# Tuning a nanobody against a phage tail assembly chaperone

Our target was a tail assembly chaperone from an unclassified Caudoviricetes phage: MSQNTSTGTVLTGAGIDFFFKRRIISAFEIEARGMKMNRGPSALQQVKMLGLVPENSRSKKNGLKAIVAHIKELDPNYEPSENVKKLMA

And our starting binder was this 118-residue nanobody: QVQLVESGGGLVQPGGSLRLSCAASGFTLSNYFVNWYRQVPGQGLEWVTSISSGGNTYYADSVKGRFTVSRDNPKSTVSLQMNSLKPEDTGVYYCMAEPEYTSGGTHWGQGTQVTVSS

Computed backbone of the complex, before any changes:
């Protein structure tokens, strides 16, 4: 993934990890628009796999809050989009 | 008017190339993550590639080495160069801009069709 050398950009563990965690937030937005990703776990399932909410949680809102809080700990400059803020309200 | 518009799709033979463009109007892309997704009718979205506001690039395994994403922040555009195209690359390609270090909304384009067929 991050080893695509055609662009000259190489990302290592922390940078790749942060990128994929950001994509979980995007997956919540996609699902909220009534769309789904073609394969793989739902946004909430991914948050559970990170251990950020209980395995039996069914709340997408709480899942989104948890990943947003986690991203803010990793990057204090992160600001959720207006769409994400509405989904958490 | 805030818009994100894709262009450059078309019909191409296997092994061919296309260059897609994603242009912002009414806002600038300079502090946005820009993502490309693709979709075949009746299926969900497949993530293809992303580029951060700082120019870091990310590719799905299925397109690594064949696709190159780039950005031109002064022109508020992101481009996707697609080489060595395969029939499985066929789909509607969407760009999506999400704020990275700024307040704002998420923006989606209308999509552009890419068809790879002999």
């Amino acid at each position: 993934m991050s080893q695509n050398t055609s662009t000259g950009t190489v990302l290592t563990g922390a940078g790749i990890d942060f990128f994929f965690k950001r994509r979980i937030i995007s997956a919540f937005e996609i699902e909220a628009r009534g769309m789904k990703m073609n394969r793989g776990p739902s946004a909430l399932q991914q948050v559970k796999m990170l251990g950020l909410v209980p395995e039996n949680s069914r709340s997408k809102k709480n899942g989104l809050k948890a990943i947003v809080a986690h991203i803010k700990e990793l990057d204090p400059n992160y600001e959720p989009s207006e769409n994400v803020k509405k989904l958490m309200a | 008017q805030v818009q994100l518009v894709e262009s450059g799709g078309g019909l191409v033979q296997p092994g061919g190339s296309l260059r897609l463009s994603c242009a912002a109007s009414g806002f600038t892309l300079s502090n946005y993550f820009v993502n490309w997704y693709r979709q075949v009718p009746g299926q969900g979205l497949e993530w293809v590639t992303s580029i951060s506001s700082g120019g870091n690039t990310y590719y799905a395994d299925s397109v690594k080495g064949r696709f190159t994403v780039s950005r031109d922040n002064p022109k508020s555009t992101v481009s996707l160069q697609m080489n060595s195209l395969k029939p499985e690359d066929t789909g509607v390609y969407y760009c999506m801009a999400e704020p990275e270090y700024t307040s704002g909304g998420t923006h989606w384009g209308q999509g552009t069709q890419v068809t790879v067929s002999s």

Residues are numbered sequentially along each chain, without an antibody numbering scheme. Every structure and outcome you will meet here was computed, so treat each as a plausible prediction that no measurement has confirmed.

Let's get our bearings on the site, a mix of helices and loops. The nanobody's F33, W47, S50 and Y58 gathered around target F19. Its framework residues Y37, L45 and W108 covered target I30, with L45 also making backbone hydrogen bonds to target K36 and N38. CDR3 faced more polar ground, including target R22, S26, E29 and the stretch from D75 to N83.

Each candidate carried one substitution in the best design so far, which I'll call the working design.

## Y59L

We begin in CDR2, where Y59L was predicted to diminish binding. The tyrosine had only grazed target N4, S6 and T7, and leucine kept no lasting contact. Such light touches explain little, though the ring may have helped support the nanobody's own structure.

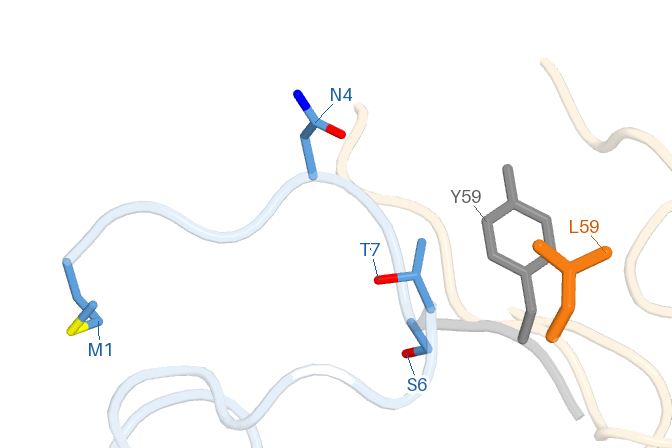
Y59L, with the old side chain in gray, the new one in orange, and target M1, N4, S6 and T7 in blue. Only one of the repeated predictions is pictured each time, with dashes for its possible hydrogen bonds; some don't hold up in repeat predictions, and the text doesn't count them.

## E98P

In CDR3, E98P also diminished predicted binding. The glutamate had sat near the like charge of target E29, but it had also hydrogen-bonded to target S26. With proline, the nanobody could not be placed reliably. Proline cannot make that side-chain bond and restricts the backbone, and either could have mattered.

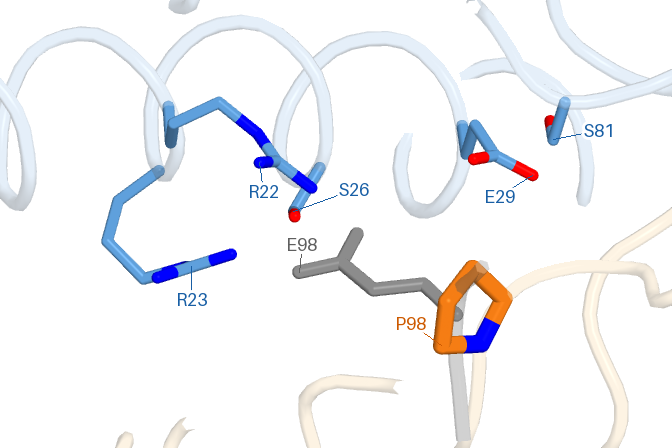
E98P laid onto the earlier design's pose, with target R22, R23, S26, E29 and S81.

## E98W

What about tryptophan at the same position? E98W was predicted to diminish binding sharply, and again no trustworthy pose emerged. Both replacements removed the acid, which suggests that it was worth more than any repulsion from target E29 cost. Tryptophan's bulk may have added to the penalty.

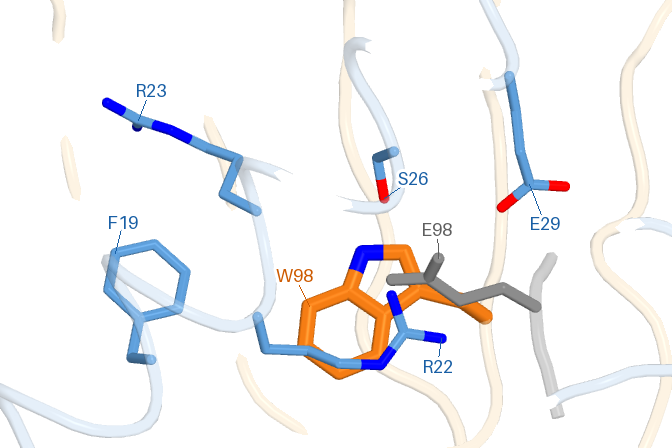
E98W with target F19, R22, R23, S26 and E29.

## P99Y

One residue along, P99Y greatly diminished modelled binding. The proline had rested against target S81 while its backbone hydrogen-bonded to target R22. The tyrosine's contacts were uncertain, but proline's compact, rigid ring may have held CDR3 in a shape that suited this surface.

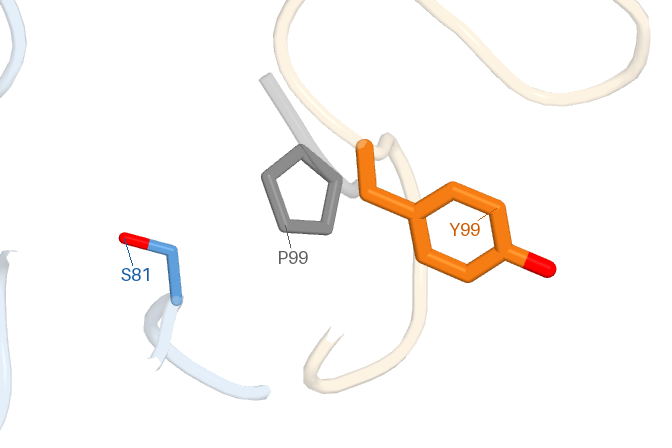
P99Y beside target S81.

## S50T

Back in CDR2, S50T was predicted to diminish binding severely. Serine had lain against target F19, and the threonine candidate had no dependable pose. Threonine adds only a methyl group, so my reading is that there was little spare room among the aromatic rings here.

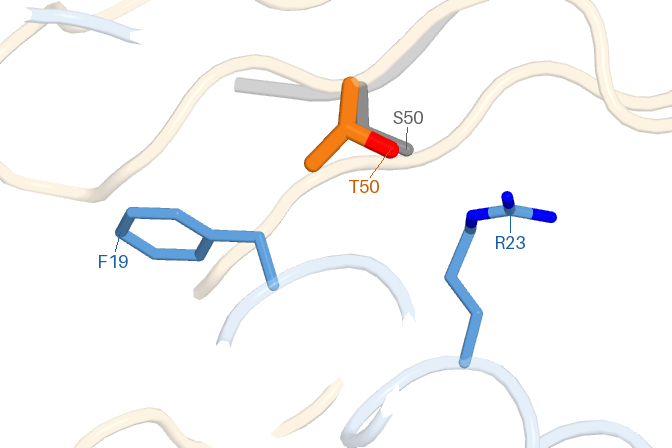
S50T with target F19 and R23.

## T106S

T106S, in CDR3, left predicted binding about the same. Serine gave up threonine's packing against target E29 but kept the hydrogen bond to it, along with the backbone bond to target N83. The hydroxyl therefore seemed more important than the methyl. The working design kept threonine.

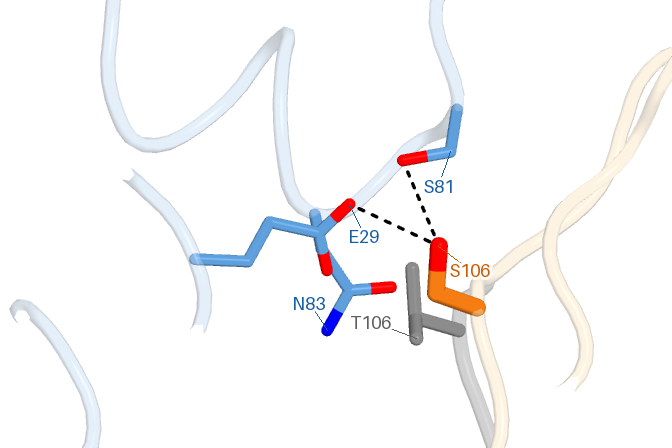
T106S with target E29, S81 and N83.

## M96Q

At the base of CDR3, M96Q diminished computed binding. Methionine had just brushed target S26, and glutamine made no consistent contact. Farther along the loop, binder T106 lost its backbone hydrogen bond to target N83, hinting that the nonpolar methionine had helped position CDR3.

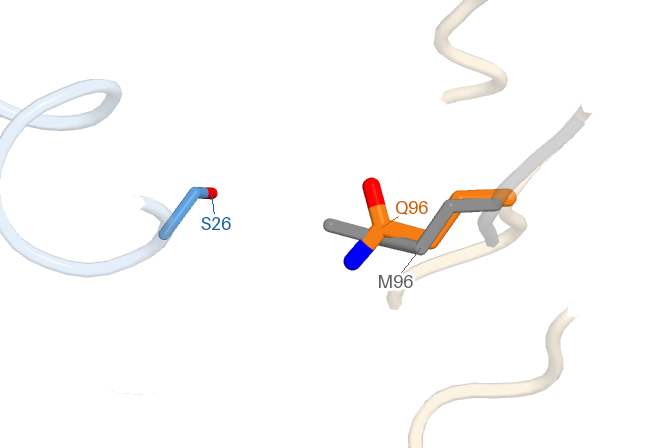
M96Q beside target S26.

## T57L

With T57L in CDR2, expected binding was essentially unchanged. Threonine had no regular partner on the target, whereas leucine reached target G8 and T9. So an added contact did not necessarily bring a benefit, and this substitution was left behind.

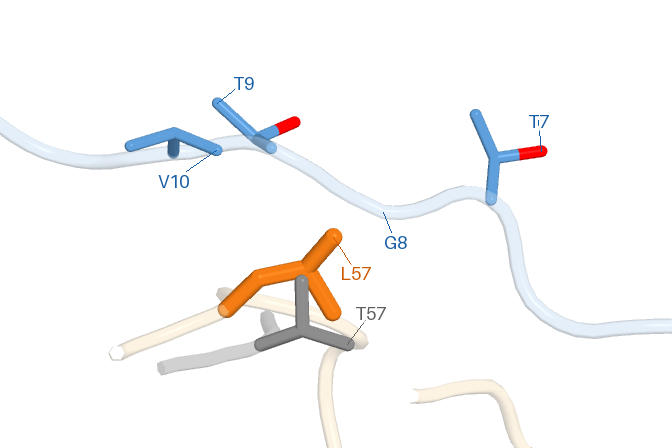
T57L with target T7, G8, T9 and V10.

## T102S

The CDR3 substitution T102S was predicted to diminish binding. Threonine had made no stable contact, while serine skimmed target E79, P80 and S81 in a shifted pose. The branched threonine may have steadied the loop, but the contacts alone don't settle the cause.

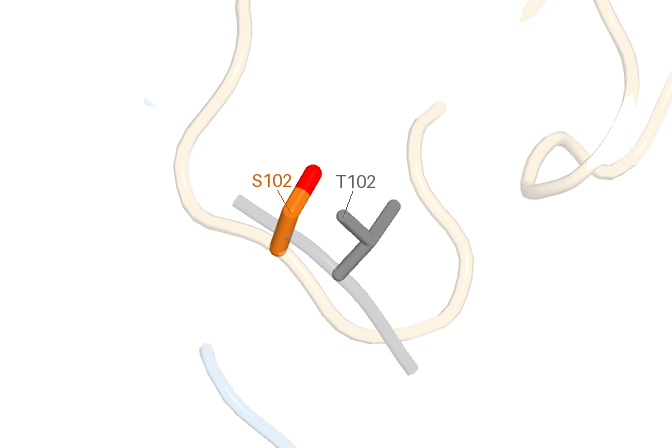
T102S, with no target residue near enough to be drawn.

## G104P

Nearby, G104P diminished predicted binding as well. Glycine had made a backbone-to-backbone hydrogen bond with target E82, and the proline candidate could not be positioned with confidence. Proline lacks an amide hydrogen and allows far fewer backbone angles, so it plausibly disrupted that pairing.

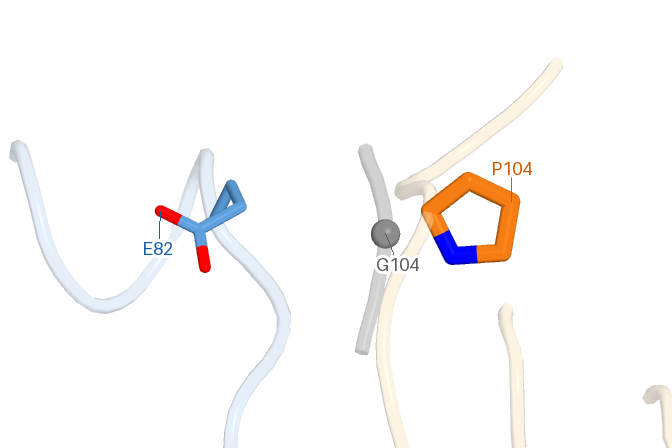
G104P beside target E82.

## N56V

N56V made no appreciable difference to modelled binding. This CDR2 asparagine had leaned on target L11, and valine let the contact go, suggesting that it contributed little. Our working design was still the starting sequence.

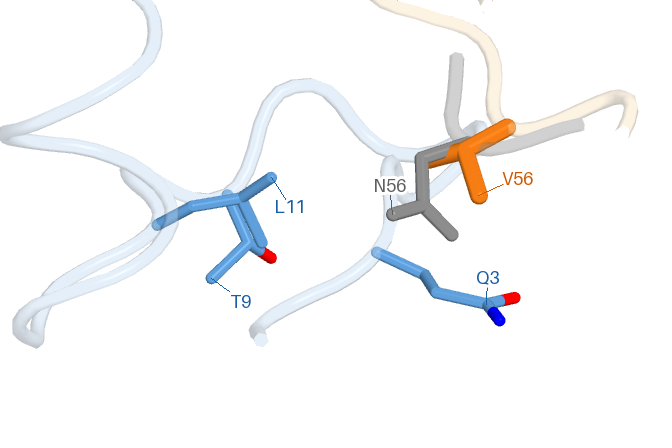
N56V with target Q3, T9 and L11.

## F33M

Now to CDR1, where F33M was predicted to boost binding. Methionine packed against target F19, as phenylalanine had, and binder N35 gained a hydrogen bond to target R23. A slimmer, more flexible side chain may have preserved the nonpolar contact while letting its neighbors settle. F33M entered the working design.

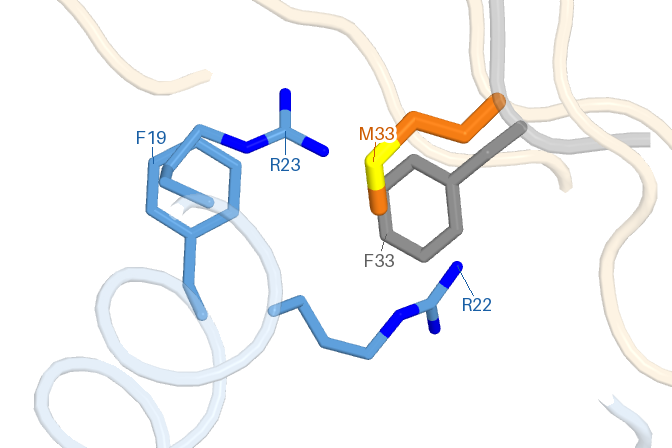
F33M with target F19, R22 and R23.

## T106N

On that background, T106N strongly diminished predicted binding. Threonine had hydrogen-bonded to target E29 and S81, packed against E29, and bonded through its backbone to target N83. Asparagine kept only the hydrogen bond to E29. Binder Y101 also lost its packing on target N77.

Binder P99 picked up a backbone bond to target R22, and binder E98 no longer sat close to target E29, but these changes apparently did not compensate. Since serine had been tolerated earlier, the position seemed to suit a short side chain bearing a hydroxyl.

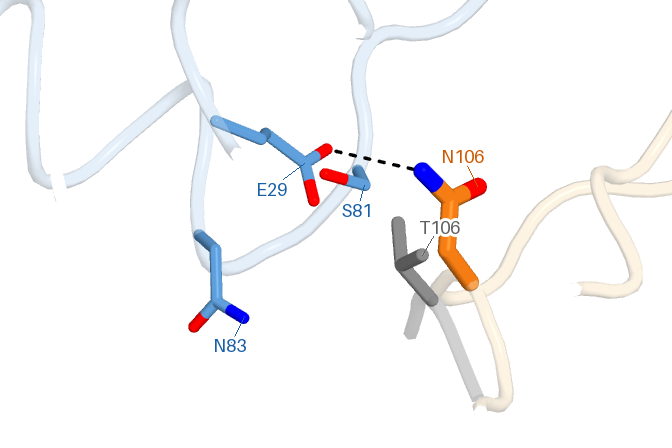
T106N with target E29, S81 and N83.

## E98W

E98W came up again, this time alongside M33, and was once more predicted to diminish binding drastically. In this working design, the glutamate formed salt bridges with target R22 and R23 as well as its bond to target S26. Tryptophan gave no credible pose, consistent with a need for negative charge beside those arginines.

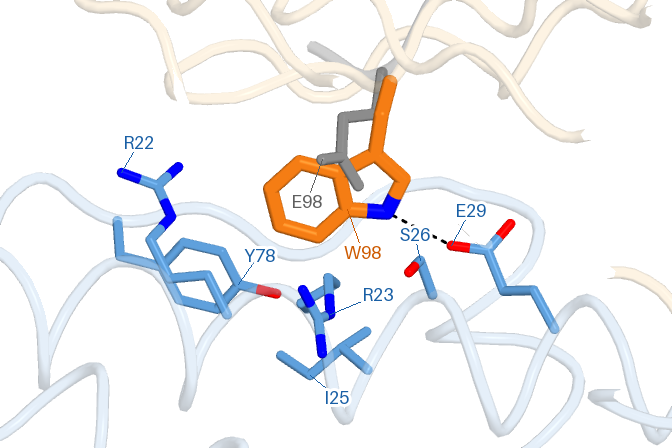
E98W with target R22, R23, I25, S26, E29 and Y78.

## G105F

G105F, in CDR3, boosted computed binding. Glycine had scarcely reached target E82 and N83, whereas phenylalanine packed against E82. Binder T106 traded its hydrogen bond to target S81 for one to target N83, and binder E98 was no longer near the like charge of target E29. The benefit could have come from the ring's packing, the adjusted loop, or both. G105F joined F33M in the working design.

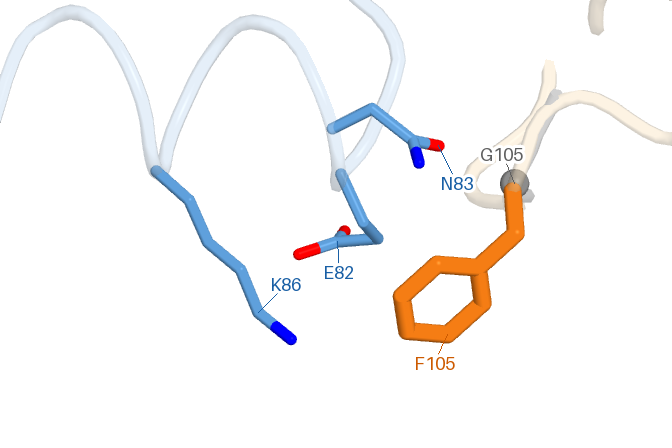
G105F with target E82, N83 and K86.

## Y58A

Trimming a CDR2 ring with Y58A was predicted to diminish binding. Alanine still touched target F19, as tyrosine had, but the pose moved. Binder W47 left target F19 and F20 for R23, and binder E98 lost its salt bridge to that arginine. New packing appeared from binder M33 to target R22 and from binder S52 to target F19. The tyrosine had probably helped hold the nanobody in a more favorable orientation.

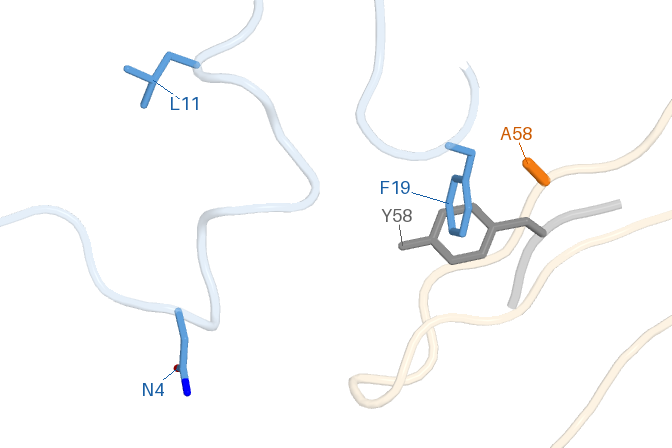
Y58A with target N4, L11 and F19.

## F105N

Returning to position 105, F105N diminished expected binding. Asparagine still packed against target E82, but binder E98 was again close to target E29. That pairing of like charges appeared with both glycine and asparagine here, so phenylalanine may have helped partly through the way it seated the loop. F105 stayed.

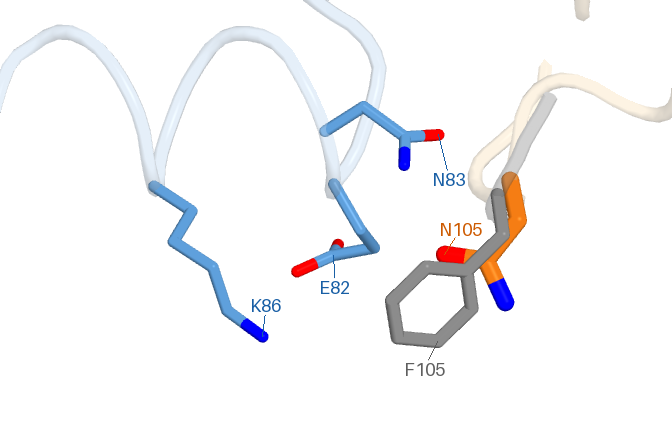
F105N with target E82, N83 and K86.

## G54L

Predicted binding held roughly level with G54L. Neither glycine nor leucine made sustained contact with the target from this part of CDR2, which fits the neutral result. The substitution was not carried forward.

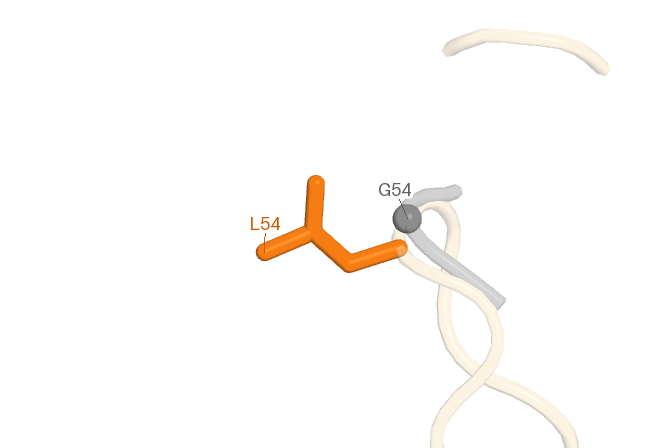
G54L, with no target residue close enough to appear.

## E100D

E100D, which shortened a CDR3 acid by one methylene, was predicted to boost binding. Both glutamate and aspartate formed a salt bridge with target R22, and the neighboring binder Y101 gained packing against target D75. Perhaps the shorter side chain kept the charge pair while letting the loop sit more snugly. E100D was retained.

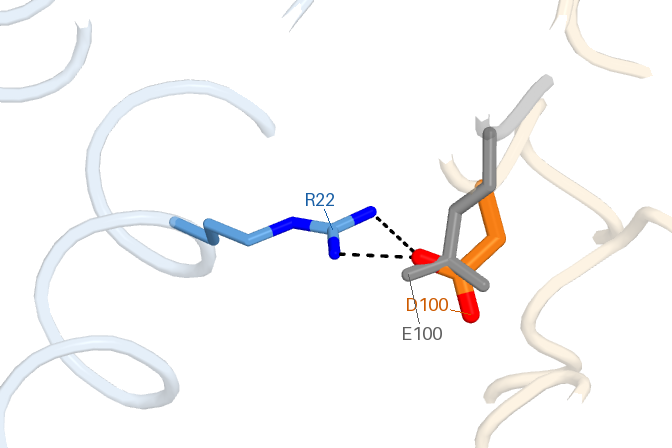
E100D beside target R22.

## The resulting design

The best design overall carried F33M/E100D/G105F: QVQLVESGGGLVQPGGSLRLSCAASGFTLSNYMVNWYRQVPGQGLEWVTSISSGGNTYYADSVKGRFTVSRDNPKSTVSLQMNSLKPEDTGVYYCMAEPDYTSGFTHWGQGTQVTVSS

Together, these substitutions were predicted to boost binding greatly over the start, and the interface was modelled with confidence.

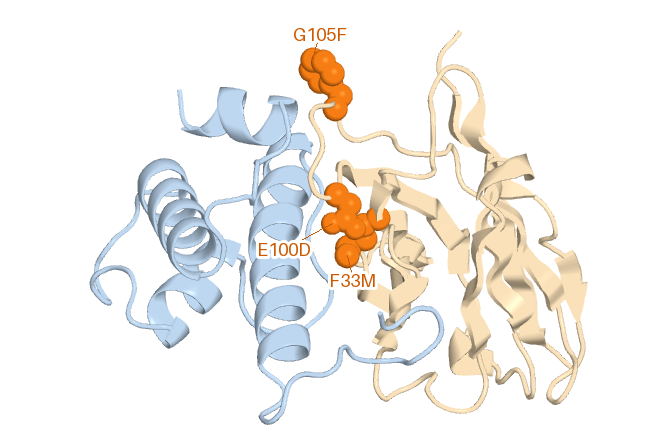
The whole final complex, with the target in pale blue, the binder in pale orange and the F33M/E100D/G105F side chains as orange spheres.

## What this target wants from a binder

So what should you take away? Around target F19, the predictions favored a closely fitted cluster of binder residues: flexible, nonpolar M33, aromatic W47 and Y58, and small S50. Framework Y37, L45 and W108 still covered target I30 at the end, although no candidate tested them.

Facing target R22 and R23, the predictions favored acids in CDR3, with glutamate at 98 bridging both arginines and aspartate at 100 pairing with R22. Along target D75 to N83, they favored binder proline at 99, glycine at 104 for backbone pairing, and phenylalanine at 105. Binder Y101, also untested, lay against target D75, N77 and Y78. At binder position 106, a small hydroxyl side chain suited target E29 and N83.

The predictions argued most strongly against tryptophan at binder position 98, tyrosine at 99, threonine at 50 and asparagine at 106. They also disfavored proline at 98 or 104 and losing the rings at 58 or 105. Finally, they counselled care with binder Y59, M96 and T102, where substitutions diminished predicted binding even though the original residues made little or no contact with the target.